The target was large ribosomal subunit protein uL29 from Chloroflexota.

Target sequence: MRAKEVREMSLEKAEETLEDAREAFFKLRFQFATGQLPDTSKLRTARREIARIATVVREMERAQEVSK

Starting antibody Fv, with heavy and light chains each numbered sequentially: VH: EVQLVQSGAEVKKPGESLKISCKGSGYSFTYVIIGWVRQMPGEGLEWLGIIETPGSYKKYSPSFQGQVTISVDKSINTAYLHWSSLKASDTAMYFCARFPFIDEGDEVEAVGYDPWGQGTLVTVSS VL: EIQMTQSPSTLSASVGDRVTITCRASQSVGSYLAWYQQKPGKAPKLLIYKASSLHSGVPSRFSASGSGTEFTLTISGLQPDDFATYYCQQLLGSGSAFGQGTKVEIK

Here is the predicted structure of the unmutated complex.
């Protein structure tokens, strides 16, 4: 998911999206740690996606604080 | 420090229900894997199953499927092991344990169960 | 599923001895294996993870090796604190089976 797509959400929806990505990442980590996921590229992709979404959520939080 | 504290010893009769608890401190149960292990008197360790948060995914040992229920209440960092109808053969020590990961760079390693709860002795007799 | 078999079931030894415990899997578990120490009335304690990595706080007299189907735990220079029961556990595919245990007793 691209940062532009996240910025088009409400803050609440963006926060839900971040939580969904964290849940998916936890499941991937468990699969990898137990030999059920041979390809590490999925871990790297998921980690980078979480970081991207989290950055946008923080930007949206700061913007909301300034506007009020 | 991460700790798991289990509920106290239980003495029950066959046919009664029981729910024992395993409460975590020092971290949140939002993203955790909790396993349950049985040890019958004088015997070895038997894996009962796990519960994975956040999605409440469960996996049971085939030997225990349908005999017990594993659950979690994330709001109070507590995992449970539940019998609807106890049998004398359920007499044992029951441990909970966390299954952590080591996450270094692009690799994730299973550590095994650490920490363990102190155990809950369940005695089922007429 | 995957069964774990330990040998010996019981081992008598003296302080200072080198002891070796073997764990065999019914099919390959790669390096997805842990070792635990348990004393009577106590919870198990993690010693080794990923077949050979020493867990934090575990004395260096403990070492382990193996991959696939055969694994060993070695205690070099047995100490009084080491008289306990030792378990291996496979962790492939969510983890499950423990070995039956090896009791290390004072001779």
């Amino acid at each position: 998911m691209r940062a532009k797509e996240v910025r088009e959400m409400s803050l609440e929806k963006a926060e839900e999206t971040l939580e969904d990505a964290r849940e998916a990442f936890f499941k991937l980590r468990f699969q990898f740690a137990t030999g059920q996921l041979p390809d590490t590229s999925k871990l790297r992709t998921a980690r980078r996606e979480i970081a991207r979404i989290a950055t946008v959520v923080r930007e949206m939080e700061r913007a909301q604080e300034v506007s009020k | 420090e991460v700790q798991l504290v289990q509920s106290g010893a239980e003495v029950k009769k066959p046919g009664e229900s029981l729910k024992i608890s395993c409460k975590g401190s020092g971290y949140s149960f939002t993203y955790v894997i909790i396993g349950w292990v049985r040890q019958m008197p004088g015997e070895g360790l038997e894996w009962l199953g796990i519960i994975e948060t956040p999605g409440s995914y469960k996996k049971y040992s085939p030997s225990f499927q349908g005999q017990v229920t594993i659950s979690v209440d994330k709001s109070i960092n507590t995992a449970y092991l539940h019998w609807s109808s106890l049998k004398a053969s359920d007499t044992a020590m029951y441990f909970c344990a966390r299954f952590p990961f080591i996450d270094e760079g692009d690799e994730v390693e299973a550590v095994g169960y650490d920490p363990w709860g102190q155990g809950t002795l369940v005695t089922v007799s007429s | 599923e995957i069964q774990m078999t330990q040998s010996p079931s019981t081992l008598s030894a003296s302080v200072g001895d080198r002891v070796t415990i073997t764990c065999r899997a019914s099919q390959s578990v790669g390096s997805y294996l842990a070792w635990y120490q348990q004393k009577p009335g106590k919870a198990p304690k993690l010693l080794i993870y990923k077949a050979s990595s020493l867990h934090s706080g575990v004395p260096s007299r403990f070492s382990a090796s193996g991959s696939g189907t055969e694994f060993t735990l070695t205690i070099s220079g047995l100490q009084p604190d080491d008289f306990a029961t030792y378990y291996c556990q496979q962790l492939l595919g969510s983890g499950s089976a423990f070995g039956q245990g090896t009791k290390v007793e004072i001779k």

However plausible they may seem, all structures and binding effects here were computed, not measured.

## Design 1: Heavy 54 and 105, light 91

For binding to the target, heavy p.Pro54Glu/heavy p.Gly105Glu/light p.Leu91Arg was predicted to be detrimental. Heavy Pro54 had rested against target Glu23, heavy Gly105 had made a backbone hydrogen bond to target Arg47, and light Leu91 had grazed target Thr34. The variant could not be placed reliably. A glutamate beside target Glu23 may have been repelled, but no change was isolated, and the starting design remained the running best.

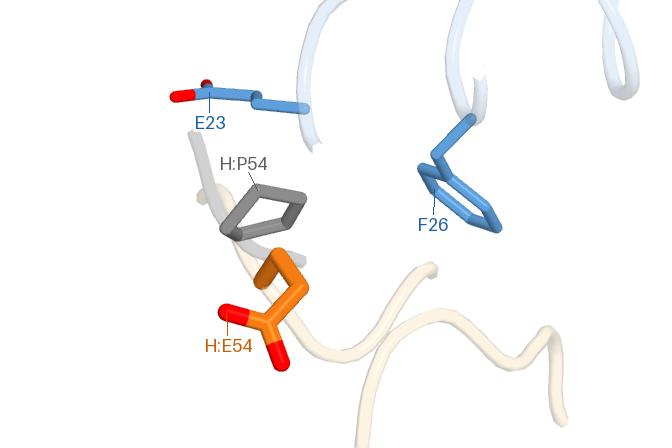
Heavy p.Pro54Glu near target Glu23 and Phe26, with the old side chain gray, the new one orange and target residues blue. Dashes in these pictures mark polar contacts in a single prediction; some don't hold up in repeat predictions, and the text doesn't count them.

## Design 2: Heavy 57

In comparison to the running best, the binder carrying heavy p.Tyr57Glu showed a gain in predicted affinity. The CDR-H2 tyrosine had made no lasting contact, whereas glutamate formed a salt bridge with target Lys27, a plausible source of the gain. In CDR-H3, Asp106 and Glu107 also settled against target Thr40 and Phe32, respectively. The change was carried forward.

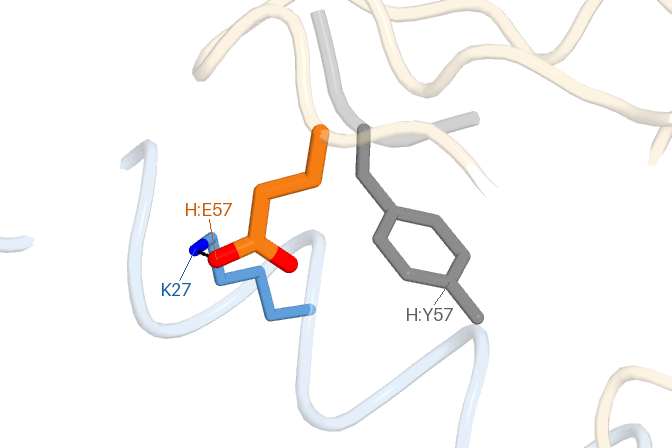
Heavy p.Tyr57Glu with target Lys27.

## Design 3: Heavy 55, 101 and 110

With heavy p.Gly55Gln/p.Phe101Leu/p.Ala110Val, predicted affinity fell sharply, and no dependable binding arrangement emerged. Heavy Gly55 had lacked steady contacts, but heavy Phe101 had nestled among target Phe26, Arg29, Phe30 and Ala33, and heavy Ala110 had also met Ala33. Losing the ring or crowding the alanine could each have disturbed this largely hydrophobic patch. The changes were dropped.

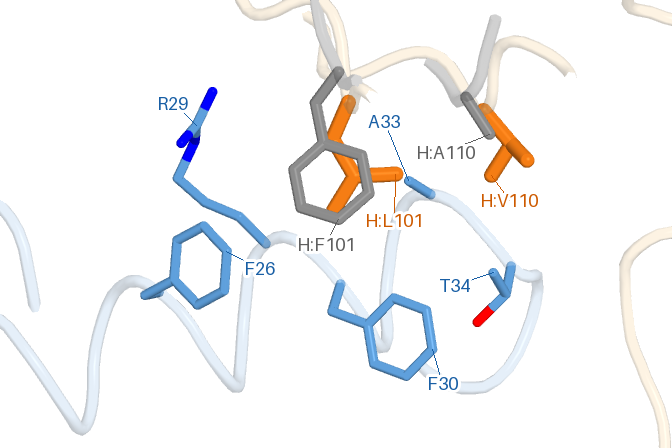
Heavy p.Phe101Leu/p.Ala110Val, overlaid on the earlier pose, with target Phe26, Arg29, Phe30, Ala33 and Thr34.

## Design 4: Heavy 57, 101 and 103

Versus the running best, the heavy p.Glu57Gly/p.Phe101Met/p.Asp103Glu variant was predicted to be an equally good binder. Glycine gave up the salt bridge to target Lys27, while the longer Glu103 kept one to target Arg29 and added another to Arg47. Flexible, nonpolar methionine retained the phenylalanine's contacts. Gains and losses may have cancelled, and the running best stood.

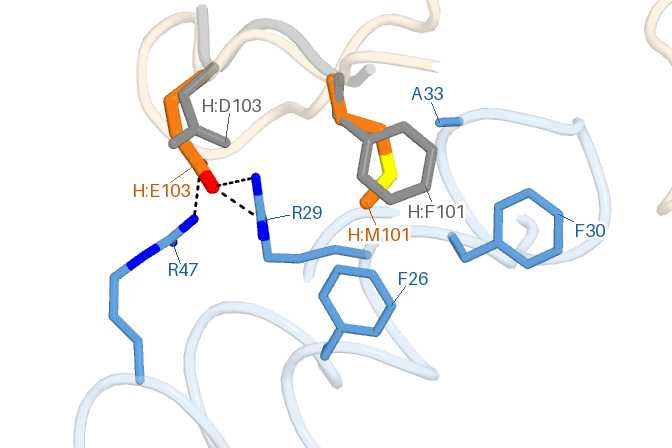
Heavy p.Phe101Met/p.Asp103Glu with target Phe26, Arg29, Phe30, Ala33 and Arg47.

## Design 5: Heavy 52

As for heavy p.Glu52Leu, the binder ended up binding better in the model. This CDR-H2 glutamate had originally paired with target Lys27, but in the running best it only skimmed Lys27 and Phe30. Leucine lay against target Phe26 and Phe30, and light Ser94 regained contact with Phe30. A hydrocarbon probably suited these rings better than an underused charge. The change was kept.

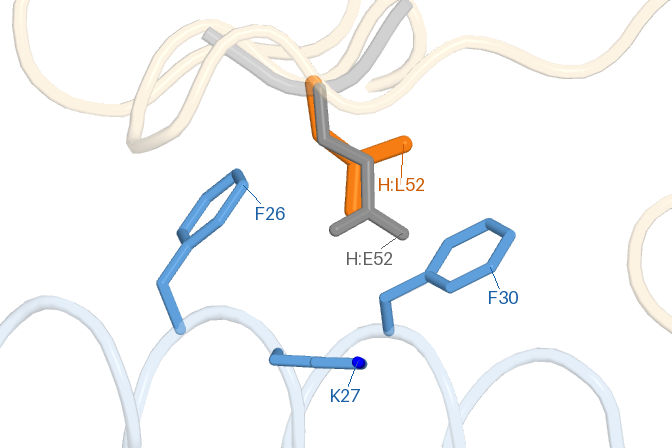
Heavy p.Glu52Leu with target Phe26, Lys27 and Phe30.

## Design 6: Heavy 57

For binding to the target, heavy p.Glu57Arg was computed to be detrimental. The salt bridge to target Lys27 vanished, and arginine found no stable partner, perhaps because like charges repel. Contacts gained elsewhere, heavy Tyr31 with target Glu23 and heavy Asp103 with target Arg47, apparently did not compensate. Glutamate stayed.

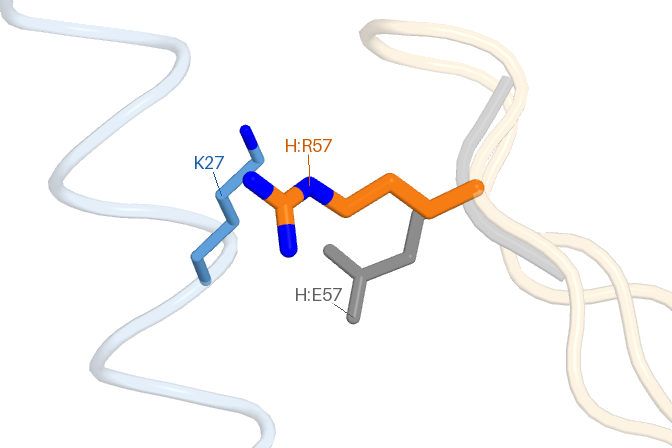
Heavy p.Glu57Arg with target Lys27.

## Design 7: Heavy 54 and 110, light 92

In comparison to the running best, the binder carrying heavy p.Pro54Val/heavy p.Ala110Ile/light p.Leu92Tyr showed a large loss of predicted affinity. Heavy Pro54 had touched target Glu23 and Phe26, heavy Ala110 target Ala33, and light Leu92 target Gly35. Without a trustworthy model of the complex, the contacts could not explain the loss. None of the changes was kept.

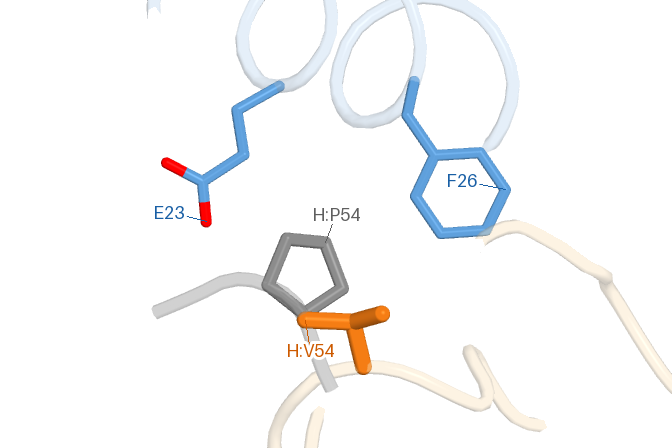
Heavy p.Pro54Val with target Glu23 and Phe26.

## Design 8: Heavy 101

With heavy p.Phe101Glu, predicted affinity fell steeply, and the binder had no well-defined placement. The phenylalanine had filled the space among target Phe26, Arg29, Phe30 and Ala33. Despite the nearby arginine, burying a carboxylate there was probably costly, consistent with the earlier tolerance of methionine. Phenylalanine was retained.

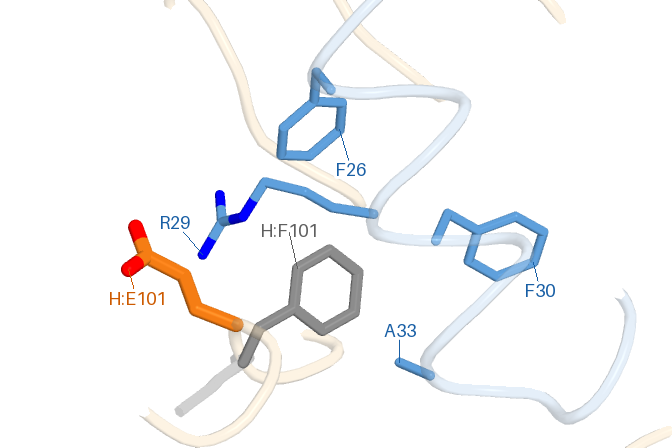
Heavy p.Phe101Glu, overlaid on the earlier pose, with target Phe26, Arg29, Phe30 and Ala33.

## Design 9: Heavy 30 and 33, light 91

Versus the running best, the heavy p.Thr30Lys/heavy p.Ile33Val/light p.Leu91Gln variant was predicted to be the stronger binder. In CDR-H1, Thr30 had been unengaged, whereas lysine formed a salt bridge with target Glu19. Heavy Val33 preserved the packing against target Phe26 and Phe30, light Gln91 still only brushed target Thr34, and heavy Tyr31 gained contact with target Glu23. The charge pair was a plausible contributor, though never tested alone. All three changes were carried forward.

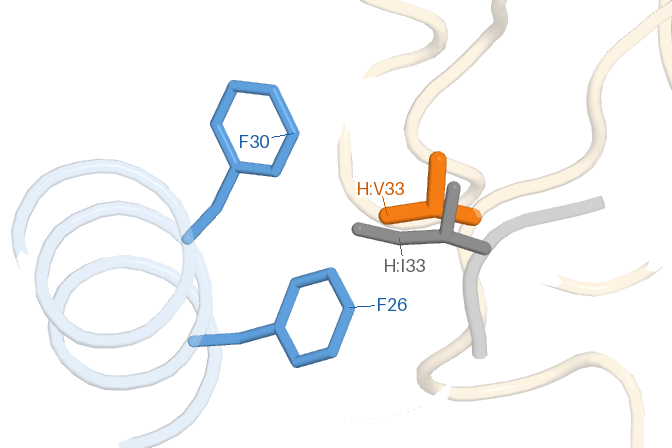
Heavy p.Ile33Val with target Phe26 and Phe30.

## Design 10: Light 92

As for light p.Leu92Tyr, the binder ended up binding about as well as before in the prediction. Both side chains lay against Gly35 in a target loop, so the CDR-L3 ring seemed to fit without finding anything extra. Leucine stayed.

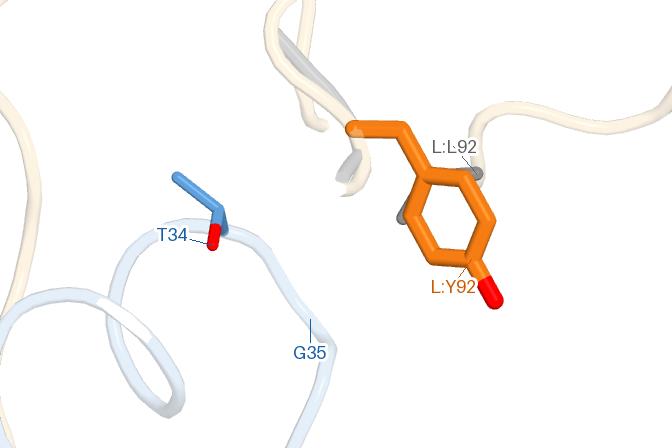
Light p.Leu92Tyr with target Thr34 and Gly35.

## Design 11: Heavy 32 and 103, light 32

For binding to the target, heavy p.Val32Ile/heavy p.Asp103Asn/light p.Tyr32Arg was predicted to be strongly detrimental. Heavy position 32 grazed target Phe26 either way, while heavy Asn103 reduced the salt bridge with target Arg29 to a hydrogen bond. Light Tyr32 had covered target Thr34 and Gly35; arginine kept Thr34 and hydrogen-bonded to the backbone of target Phe32 and Ala33. Heavy Val108 gained target Phe32, but heavy Ala110 lost target Ala33. Removing an acid and adding a base may both have been unfavorable near this arginine-rich surface. The set was discarded.

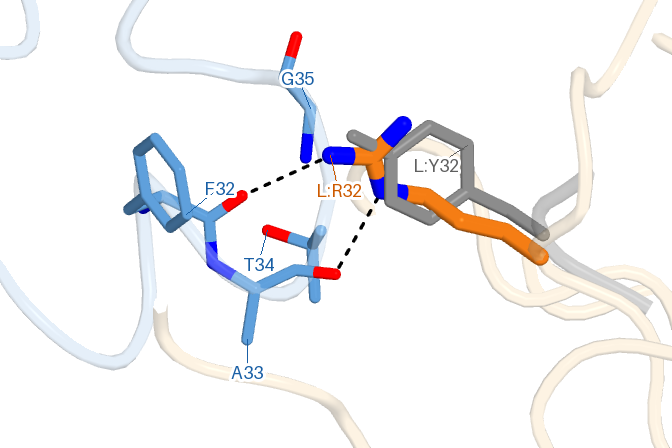
Light p.Tyr32Arg with target Phe32, Ala33, Thr34 and Gly35.

## Design 12: Heavy 110

In comparison to the running best, the binder carrying heavy p.Ala110Ile showed a large loss of modelled affinity. Alanine had fitted against target Ala33, but isoleucine held no steady contact. Heavy Asp106 and Glu107 also left target Thr40, and Glu107 left target Phe32. The branched side chain probably displaced CDR-H3, which could also account for designs 3 and 7. Alanine was retained.

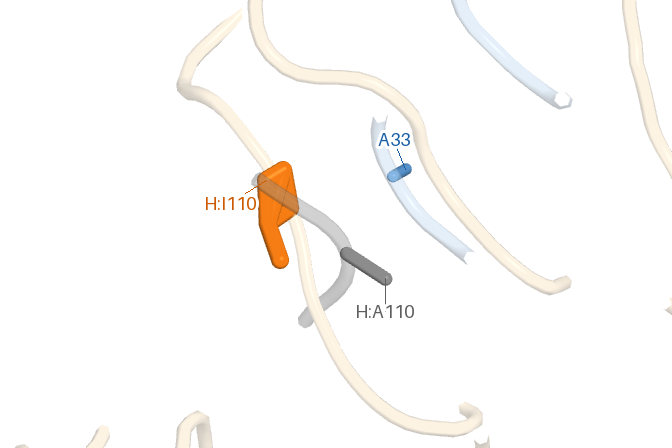
Heavy p.Ala110Ile with target Ala33.

## Design 13: Heavy 31 and 52, light 32

With heavy p.Tyr31Phe/heavy p.Leu52Asn/light p.Tyr32Asn, predicted affinity fell greatly. Heavy Tyr31 had hydrogen-bonded to target Glu19 and lain along Arg22, Glu23 and Phe26; phenylalanine kept only Phe26, adding a backbone hydrogen bond to target Arg29. Heavy Asn52 still touched target Phe30 but traded packing on Phe26 for a hydrogen bond to its backbone. Light Asn32 disengaged. The binder shifted, moving heavy Phe99 from target Phe30 and Thr34 to Ala33. Blame could not be apportioned, and nothing was kept.

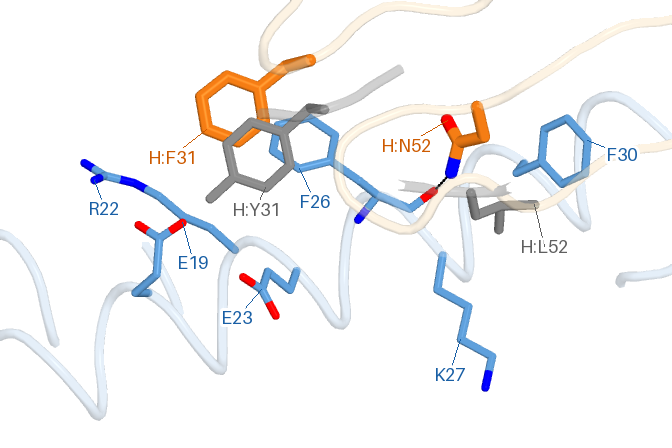
Heavy p.Tyr31Phe/p.Leu52Asn with target Glu19, Arg22, Glu23, Phe26, Lys27 and Phe30.

## Design 14: Heavy 31 and 32, light 94

Versus the running best, the heavy p.Tyr31Ile/heavy p.Val32Ile/light p.Ser94Asn variant was predicted to be much the weaker binder. Heavy Ile31 retained only target Phe26, and heavy Ile32 skimmed that ring as valine had. Light position 94 left target Phe30 and merely brushed Gln36. Heavy Val108 gained target Phe32, while heavy Asp106 and Glu107 lost target Thr40. The missing tyrosine was one likely cause, and the set was dropped.

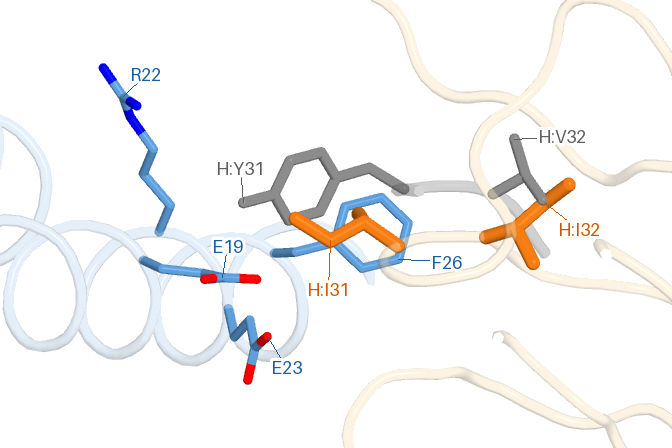
Heavy p.Tyr31Ile/p.Val32Ile with target Glu19, Arg22, Glu23 and Phe26.

## Design 15: Heavy 54

As for heavy p.Pro54Val, the binder was expected to bind about as well as before. Valine kept proline's contacts with target Glu23 and Phe26 and added Lys27, suggesting that either compact nonpolar residue would serve. This further implicated heavy Ile110 in design 7. Proline stayed.

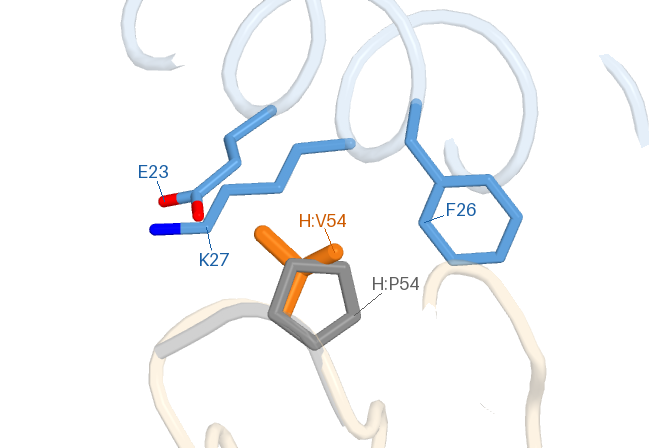
Heavy p.Pro54Val with target Glu23, Phe26 and Lys27.

## Design 16: Heavy 52

For binding to the target, heavy p.Leu52Gly was predicted to be detrimental. Leucine had spanned target Phe26 and Phe30, whereas glycine scarcely reached Phe30. The binder shifted much as in design 13, with heavy Val33 leaving target Phe26 and heavy Phe99 leaving target Phe30. Leucine's bulk probably held the binder in register, and it was retained.

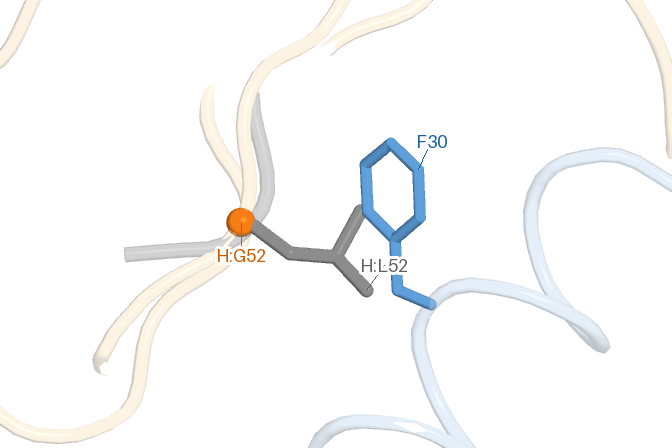
Heavy p.Leu52Gly with target Phe30, the old binder overlaid on the new pose.

## Design 17: Heavy 31

In comparison to the running best, the binder carrying heavy p.Tyr31Ile showed a large loss of predicted affinity. Isoleucine touched target Arg22 and Phe26 but lost Glu23 and the hydrogen bond to Glu19. Heavy Asp106 and Glu107 again left target Thr40. Tyrosine's reach and hydroxyl both seemed useful, and this change alone could have accounted for design 14. It was not kept.

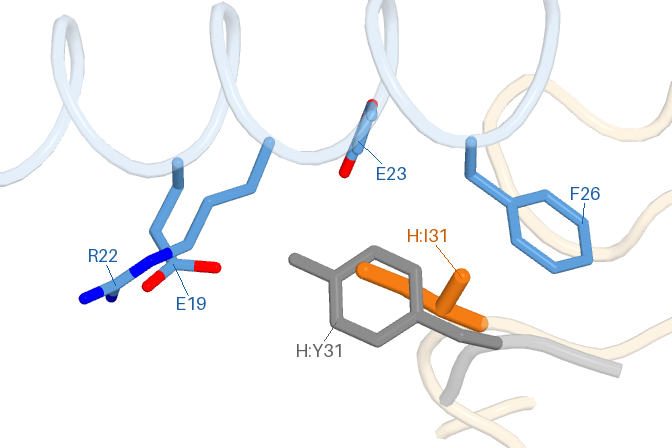
Heavy p.Tyr31Ile with target Glu19, Arg22, Glu23 and Phe26.

## What the predictions favored

Design 9 was the overall best, carrying heavy p.Thr30Lys/p.Ile33Val/p.Glu52Leu/p.Tyr57Glu and light p.Leu91Gln. It was predicted to bind far better than the start, with moderate confidence in the interface.

Final sequence: VH: EVQLVQSGAEVKKPGESLKISCKGSGYSFKYVVIGWVRQMPGEGLEWLGIILTPGSEKKYSPSFQGQVTISVDKSINTAYLHWSSLKASDTAMYFCARFPFIDEGDEVEAVGYDPWGQGTLVTVSS VL: EIQMTQSPSTLSASVGDRVTITCRASQSVGSYLAWYQQKPGKAPKLLIYKASSLHSGVPSRFSASGSGTEFTLTISGLQPDDFATYYCQQQLGSGSAFGQGTKVEIK

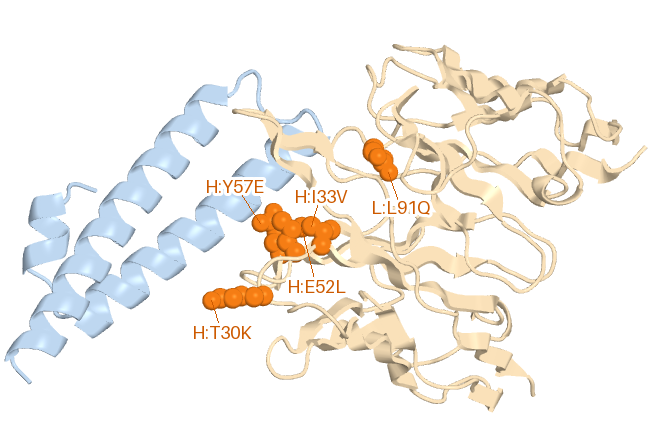
The final complex, with the target pale blue, the binder pale orange and side chains differing from the start as orange spheres.

The predictions favored nonpolar cover for the target's helical Phe26 and Phe30, supplied by heavy Val33, Ile50, Leu52, Phe99 and Phe101. They also favored tyrosine at heavy 31, reaching target Glu19, and little alanine at heavy 110, against target Ala33. Light Tyr32 and the backbone of light Gly93 held the target around Thr34.

Around this core, the preferred designs had complementary charges: heavy Lys30 for target Glu19, and heavy Asp103 and Asp106 for target Arg29 and Arg47. Glutamate was favored at heavy 57, although its bridge to target Lys27 was not evident in the final model. Heavy 54 and light 92 had some latitude. The predictions argued against an acid at heavy 101, arginine at heavy 57, branched bulk at heavy 110, and giving up heavy Tyr31 or Leu52.